Scientist: How does a small helical protein grip a site where greasy and aromatic side chains lie among charged ones and polar loops? That is the problem posed by our target, a lipocalin-like domain-containing protein from the Bacteroidota/Chlorobiota group.

The target sequence: MKKLLLSLFVLILLATCSSPKTESIQENLAGLWSLKAMDIQDSIGVWHQWNGGMQGYLLYDGLGHGALHLLTKDYEDFDISFNNFDESAPLEALRHLNNSYVYIANYRVLTDEGIVEHERISHSNPGDWGKIVKRKFSFNGDTLILQPVEDENAALRLKWLKEK

The starting minibinder, 80 residues long: GDDDDDDFSFMQFFANQQIRALKDQGEENEDNPRVRDAARVAVDLLEDALNDPDATGEEIQQAFFQAISLLFDALEEAEQ

Predicted structure:
């Protein structure tokens, strides 16, 4: 009786603790990451490194929050200044501002699946607020590799380098 | 609900940025008509999908992979 209750109590305590493996992955994810490269898989299954016209940053704060900010390559080189929206603004300049993709998310690691899950709590596209996406993750040396798990996106992965 | 298709807006943004990358390939290879012309066709294919207001995320993704395959095939031929 007392031994059974103690064993049940120990099992409950073990079930409520996060695993050391999960905590290690969360520590390794934490930080600011810059977009290094991407890979695209062709129709015969071969991966090619591709410079995909993008730059950006990924942040995991180590406390369950993350942020993504992707921009067109050379976004900062556009020679126009915006103090206000006005009728004189060229359409090209307004299109340039739209060459960014940004969200803030809650994140959690699904260790057994090798997945990091992002619940987007704000997003540059209003229709994506509250929506959850999943990324398969792996580490290759100092590089974090994130791959969408959706069928239409599975042939693409982004490679990230942690900033010092 | 089922949230497997929540990445549509990423794919739209991503595919749109690939147009610049494809144009750069055409410019870098302007002396190779096969690569230059493949890059031009790839850009047109992807632009047509992105400008279609009825295009689905799947259709935009398929246009992107078709565009990339055209370019990669031409680049491989140039290396022969």
């Amino acid at each position: 009786m007392k031994k059974l209750l103690l064993s049940l109590f120990v099992l409950i305590l073990l079930a409520t603790c996060s695993s050391p493996k999960t905590e290690s992955i969360q520590e390794n994810l934490a930080g600011l990451w810059s977009l290094k490269a991407m890979d695209i898989q062709d129709s015969i299954g071969v991966w090619h490194q591709w410079n995909g016209g993008m730059q950006g940053y990924l942040l995991y704060d180590g406390l369950g929050h993350g942020a993504l900010h992707l921009l067109t390559k050379d976004y900062e080189d556009f020679d126009i200044s915006f103090n206000n929206f006005d009728e004189s603004a060229p359409l090209e300049a307004l299109r340039h501002l739209n060459n960014s993709y940004v969200y803030i998310a809650n994140y959690r690691v699904l260790t057994d699946e090798g997945i990091v899950e992002h619940e987007r709590i704000s997003h540059s596209n209003p229709g994506d607020w509250g929506k959850i996406v999943k990324r398969k993750f792996s580490f290759n040396g100092d590089t974090l590799i994130l791959q969408p798990v959706e069928d239409e996106n599975a042939a693409l992965r982004l490679k990230w380098l942690k900033e010092k | 609900g089922d949230d497997d298709d929540d990445d549509f807006s990423f794919m739209q943004f991503f595919a749109n940025q690939q147009i610049r990358a494809l144009k750069d390939q055409g410019e870098e290879n302007e002396d190779n008509p096969r690569v230059r012309d493949a890059a031009r066709v790839a850009v047109d294919l992807l632009e047509d999908a992105l400008n279609d207001p009825d295009a689905t995320g799947e259709e935009i993704q398929q246009a992107f992979f078709q565009a990339i395959s055209l370019l990669f095939d031409a680049l491989e031929e140039a290396e022969q």

Colleague: Every structure and binding effect here is a prediction, and none has been measured. At the start, the binder's helix 1 lays Phe10, Phe13 and Phe14 across target residues including Met54, Leu70 and Tyr101. Helix 3 covers the target's Ile40, His48 and Trp50. Each round is compared with the baseline, the best design so far.

Scientist: What does the first swap, E76A in helix 3, do?

Colleague: It ranks about the same, so it is not kept. Glu76 only grazes the target's His48, and alanine makes no lasting contact. This position seems to contribute little.

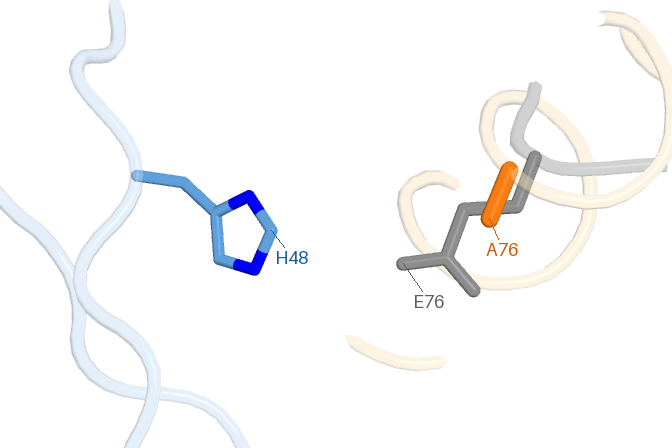
E76A near the target's His48, with the old side chain gray, the new one orange and target residues blue. These views use one predicted model apiece and draw its polar contacts as dashes; the text counts only contacts that most of the models share.

Scientist: And D6P, in the binder's opening loop?

Colleague: That ranks higher and becomes the baseline. Asp6 has no stable partner, whereas Pro6 rests against the target's Lys131, Val133 and Glu150, and its backbone hydrogen-bonds to Arg120. Nearby, binder Ser9 and Phe10 gain hydrogen bonds to the target's Tyr101, though Ser9 loses one to Asn125. Replacing an acid with a nonpolar residue near Glu150 may help the loop settle.

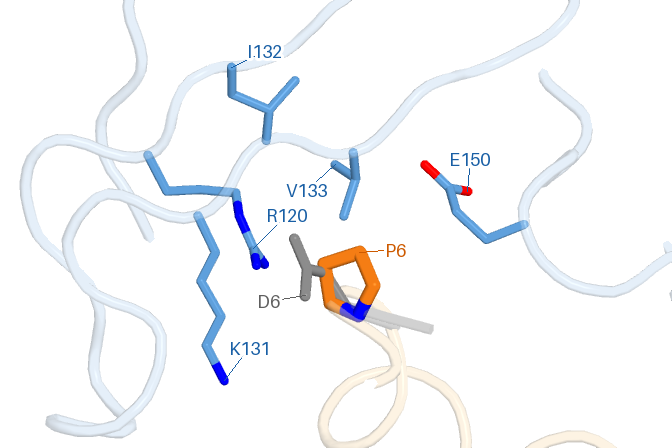
D6P with the target's Arg120, Lys131, Val133 and Glu150.

Scientist: How does F65A in helix 3 fare?

Colleague: The predicted effect is positive, and Ala65 joins Pro6 in the baseline. Phenylalanine leans on the target's Ala154 and Ala155. Alanine instead meets Asp42 and Ser43, with a backbone-to-backbone hydrogen bond to Ser43, and binder Ile68 also reaches Asp42. Losing the bulky ring probably lets the helix approach that target loop.

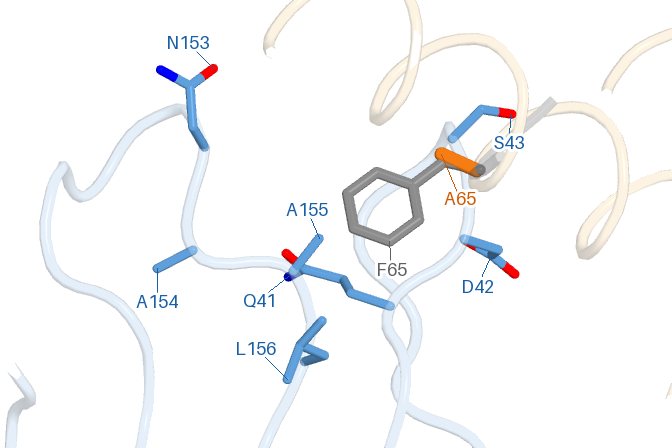
F65A with target residues including Asp42, Ser43, Ala154 and Ala155.

Scientist: What about Q18F in helix 1?

Colleague: It ranks lower, so Gln18 stays. Glutamine hydrogen-bonds to the target's Trp50 and to the backbone of Gly52. Phenylalanine sits against Ile40 and Trp50 but can form neither bond, and binder Gln17 loses its bond to the target's Thr72. The added nonpolar contact apparently cannot repay those losses.

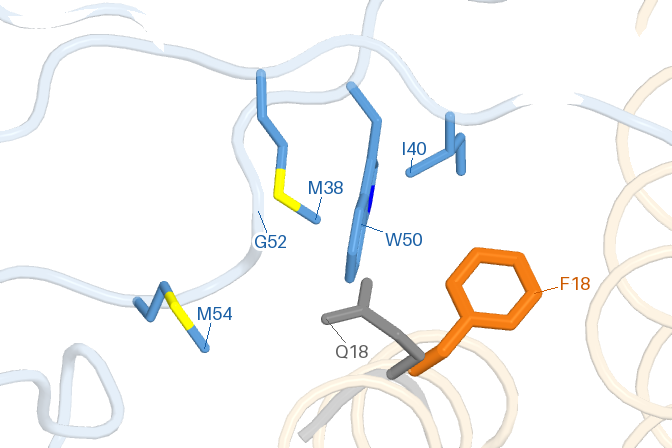
Q18F with target residues including Ile40, Trp50 and Gly52.

Scientist: Round five brings F64L, in helix 3. What happens?

Colleague: The design ranks higher, and Leu64 is carried forward. Both side chains touch the target's Ile40, so that contact alone does not explain it. Binder Phe14 now reaches Ile40 too, and Phe10 reaches the target's Leu156. Perhaps the smaller leucine lets its neighbours fit better.

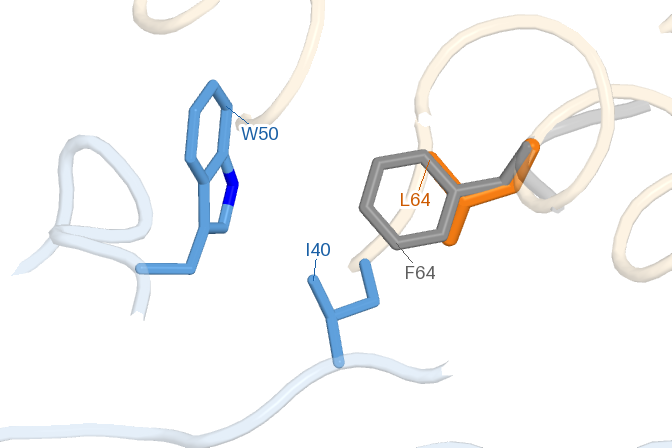
F64L with the target's Ile40 and Trp50.

Scientist: And Q18F on this new baseline?

Colleague: Again the predicted effect is negative, and the swap is dropped. The same hydrogen bonds give way to contact with the target's Ile40 and Trp50, while binder Leu22 once more loses touch with Trp50. Seeing this in both backgrounds strengthens the case for a polar side chain here.

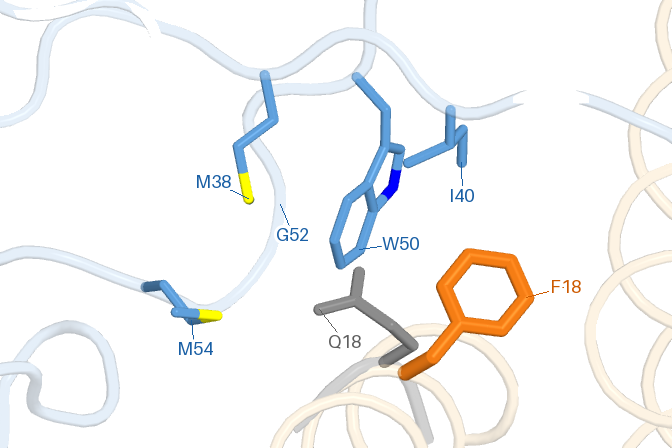
Q18F in the Leu64 design, with target residues including Ile40, Trp50 and Gly52.

Scientist: What comes of D7Q, in the opening loop?

Colleague: The ranking holds level, and Asp7 remains. Aspartate forms a salt bridge with the target's Arg135 but also lies near the like charge of Glu150. Glutamine hydrogen-bonds to Arg135 and avoids that repulsion, so the loss and the relief may cancel.

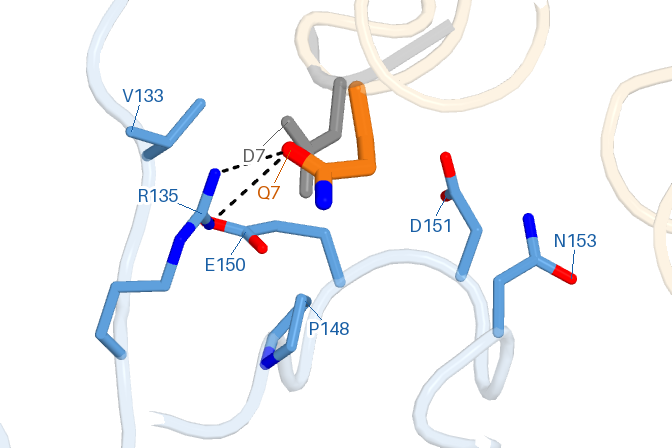
D7Q with target residues including Val133, Arg135 and Glu150.

Scientist: How does L64H compare?

Colleague: It ranks lower, leaving Leu64 in place. Histidine still touches the target's Ile40, but a polar ring is probably a poorer partner for that hydrocarbon side chain. Since leucine also outranks phenylalanine, shape may matter along with polarity.

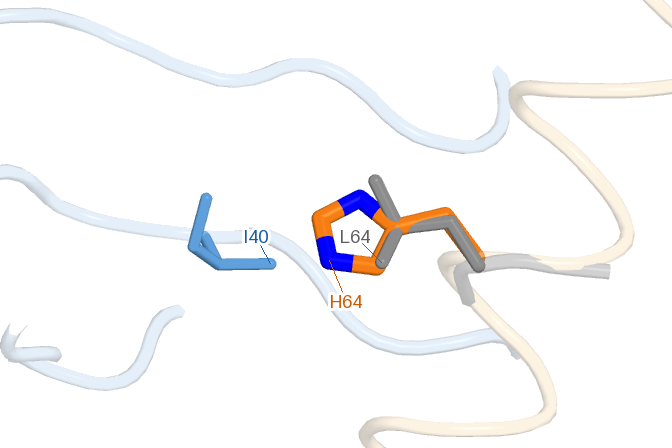
L64H with the target's Ile40.

Scientist: And L71R, further along helix 3?

Colleague: Its predicted effect is negative, so Leu71 stays. Arginine keeps contact with the target's Trp50, but binder Gln18 loses its hydrogen bond to that ring, Gln25 loses contact with it, and Leu64 comes away from the target's Ile40. Arginine can pair well with tryptophan, yet here the long, charged chain seems to unsettle its neighbours.

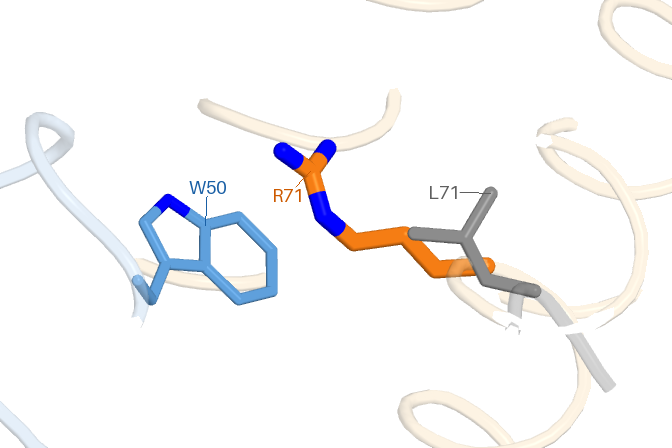
L71R with the target's Trp50.

Scientist: What does E58D do in that helix?

Colleague: The predicted effect is neutral, and the baseline stands. Glu58 only brushes the target's Glu152, and the shorter aspartate lies near the like charge of Asp151. Any repulsion appears too weak to matter.

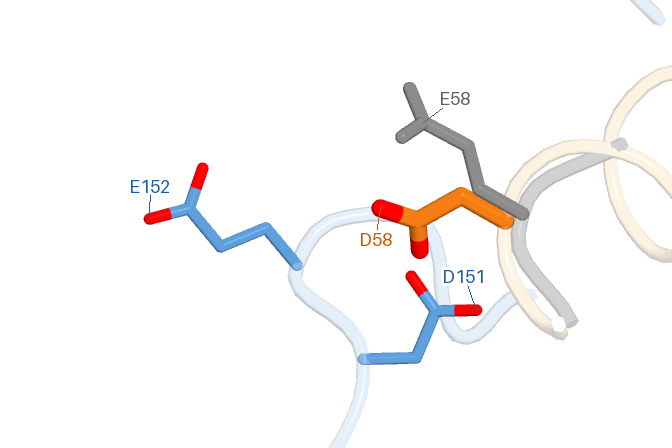
E58D with the target's Asp151 and Glu152.

Scientist: Round eleven is M11H, in helix 1. How does it rank?

Colleague: About level, so Met11 is retained. Methionine skims the target's Asn153 and Leu156, whereas histidine rests on Pro148 and hydrogen-bonds to Glu150. Meanwhile binder Phe13 loses contact with the target's Met54, which may offset the gain. A new hydrogen bond need not improve the whole design.

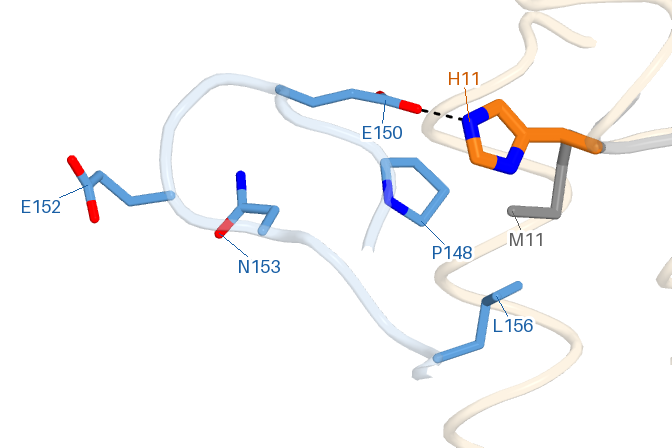
M11H with target residues including Pro148, Glu150, Asn153 and Leu156.

Scientist: What about D5E, in the opening loop?

Colleague: It leaves the ranking essentially unchanged and is not adopted. Either acid makes only glancing contact near the target's Glu150. Binder Asp4 and Asp7 gain salt bridges to the target's Lys134 and Arg120, respectively, while Pro6 loses its bond to Arg120. The loop seems to have several comparable arrangements.

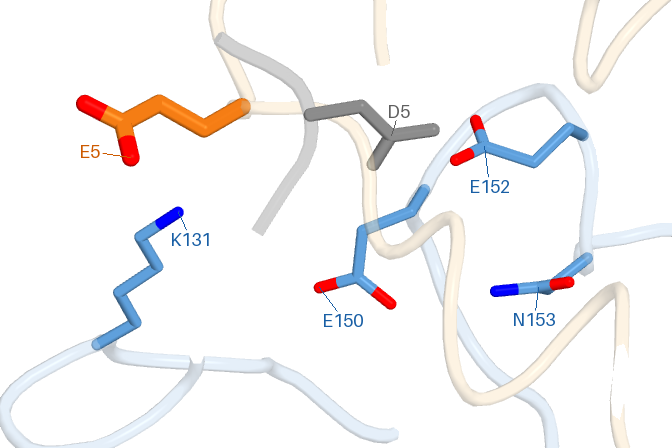
D5E with target residues including Lys131 and Glu150.

Scientist: And D7E?

Colleague: That ranks alongside the baseline, which keeps Asp7. Glutamate preserves the salt bridge to the target's Arg135 and the contact with Val133, and it touches Asn153 instead of Glu150. The like-charge pairing disappears with no evident benefit. Aspartate, glutamate and glutamine all reach Arg135, which may be why they tie.

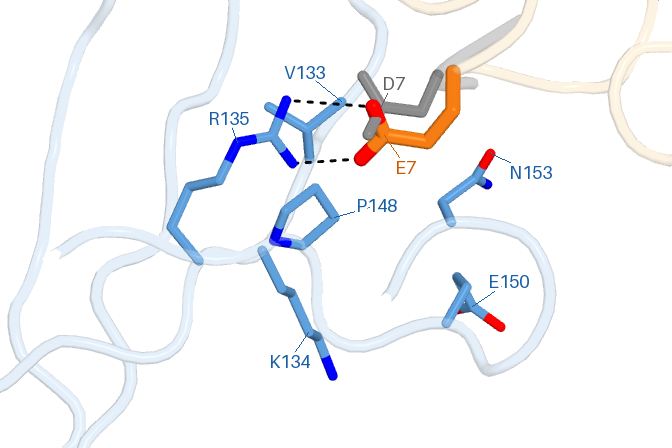
D7E with target residues including Val133, Arg135, Glu150 and Asn153.

Scientist: What happens with the charge reversal E58K?

Colleague: The predicted effect is negligible, so Glu58 stays. Like glutamate, lysine hardly reaches the target's Glu152, and no salt bridge forms. This position is probably too peripheral for its charge to count.

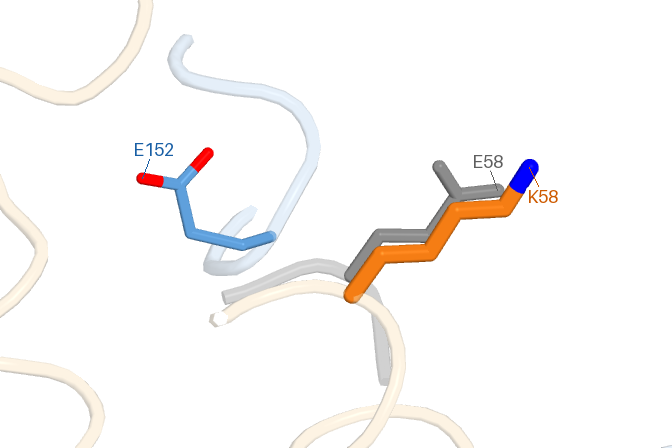
E58K with the target's Glu152.

Scientist: How does P6L fare?

Colleague: It ranks about the same, and Pro6 is retained. Proline's backbone bond to the target's Arg120 and its contact with Lys131 give way to light touches on those residues and their neighbours. Since leucine does as well, the earlier gain probably owes more to replacing aspartate with something nonpolar than to proline's rigidity or that bond.

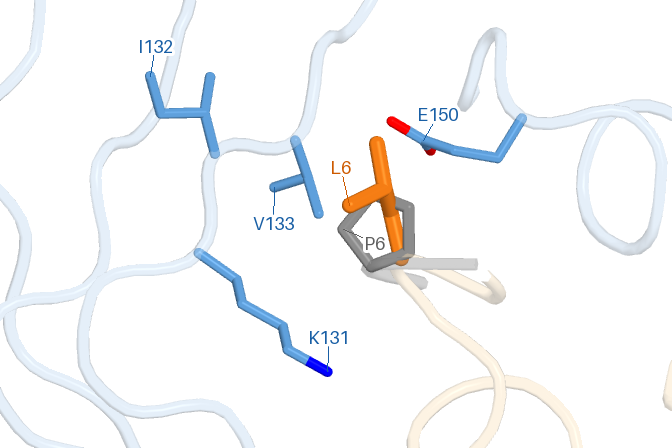
P6L with the target's Lys131, Ile132, Val133 and Glu150.

Scientist: Which design comes out best overall?

Colleague: The one carrying D6P, F65A and F64L. It ranks far higher than the start, and its interface is predicted with confidence.

Its sequence: GDDDDPDFSFMQFFANQQIRALKDQGEENEDNPRVRDAARVAVDLLEDALNDPDATGEEIQQALAQAISLLFDALEEAEQ

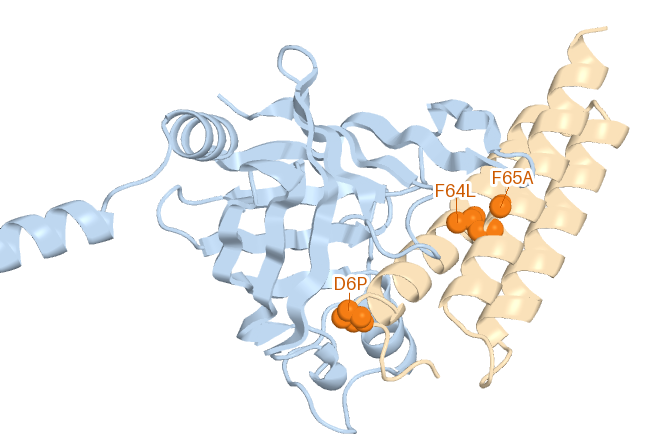
The final complex, with the target pale blue, the binder pale orange and side chains that differ from the start as orange spheres.

Scientist: So what does this target want from a binder?

Colleague: The predictions favor a nonpolar core with well-placed hydrogen bonds. Binder Phe10, Phe13 and Phe14 cover the target's Met38, Met54, Leu70, Tyr101 and Leu156, while Ala21, Leu22, Ile68, Leu71 and Phe72 surround its Trp50. Apart from Leu71, those preferences rest on modelled contacts alone, as no swap tests them.

The swaps favor binder glutamine at 18 for bonding to the target's Trp50 and Gly52, leucine at 64 against Ile40, and a small residue at 65 beside Asp42 and Ser43. Binder position 6 suits proline or leucine, and position 7 accepts an acid or amide facing the target's Arg135. The changes tried at 5, 11, 58 and 76 make little difference.

In the binder, the predictions argue against aspartate at 6, phenylalanine at 18, 64 or 65, histidine at 64 and arginine at 71. At this site, a larger hydrophobic side chain is no guarantee of stronger predicted binding.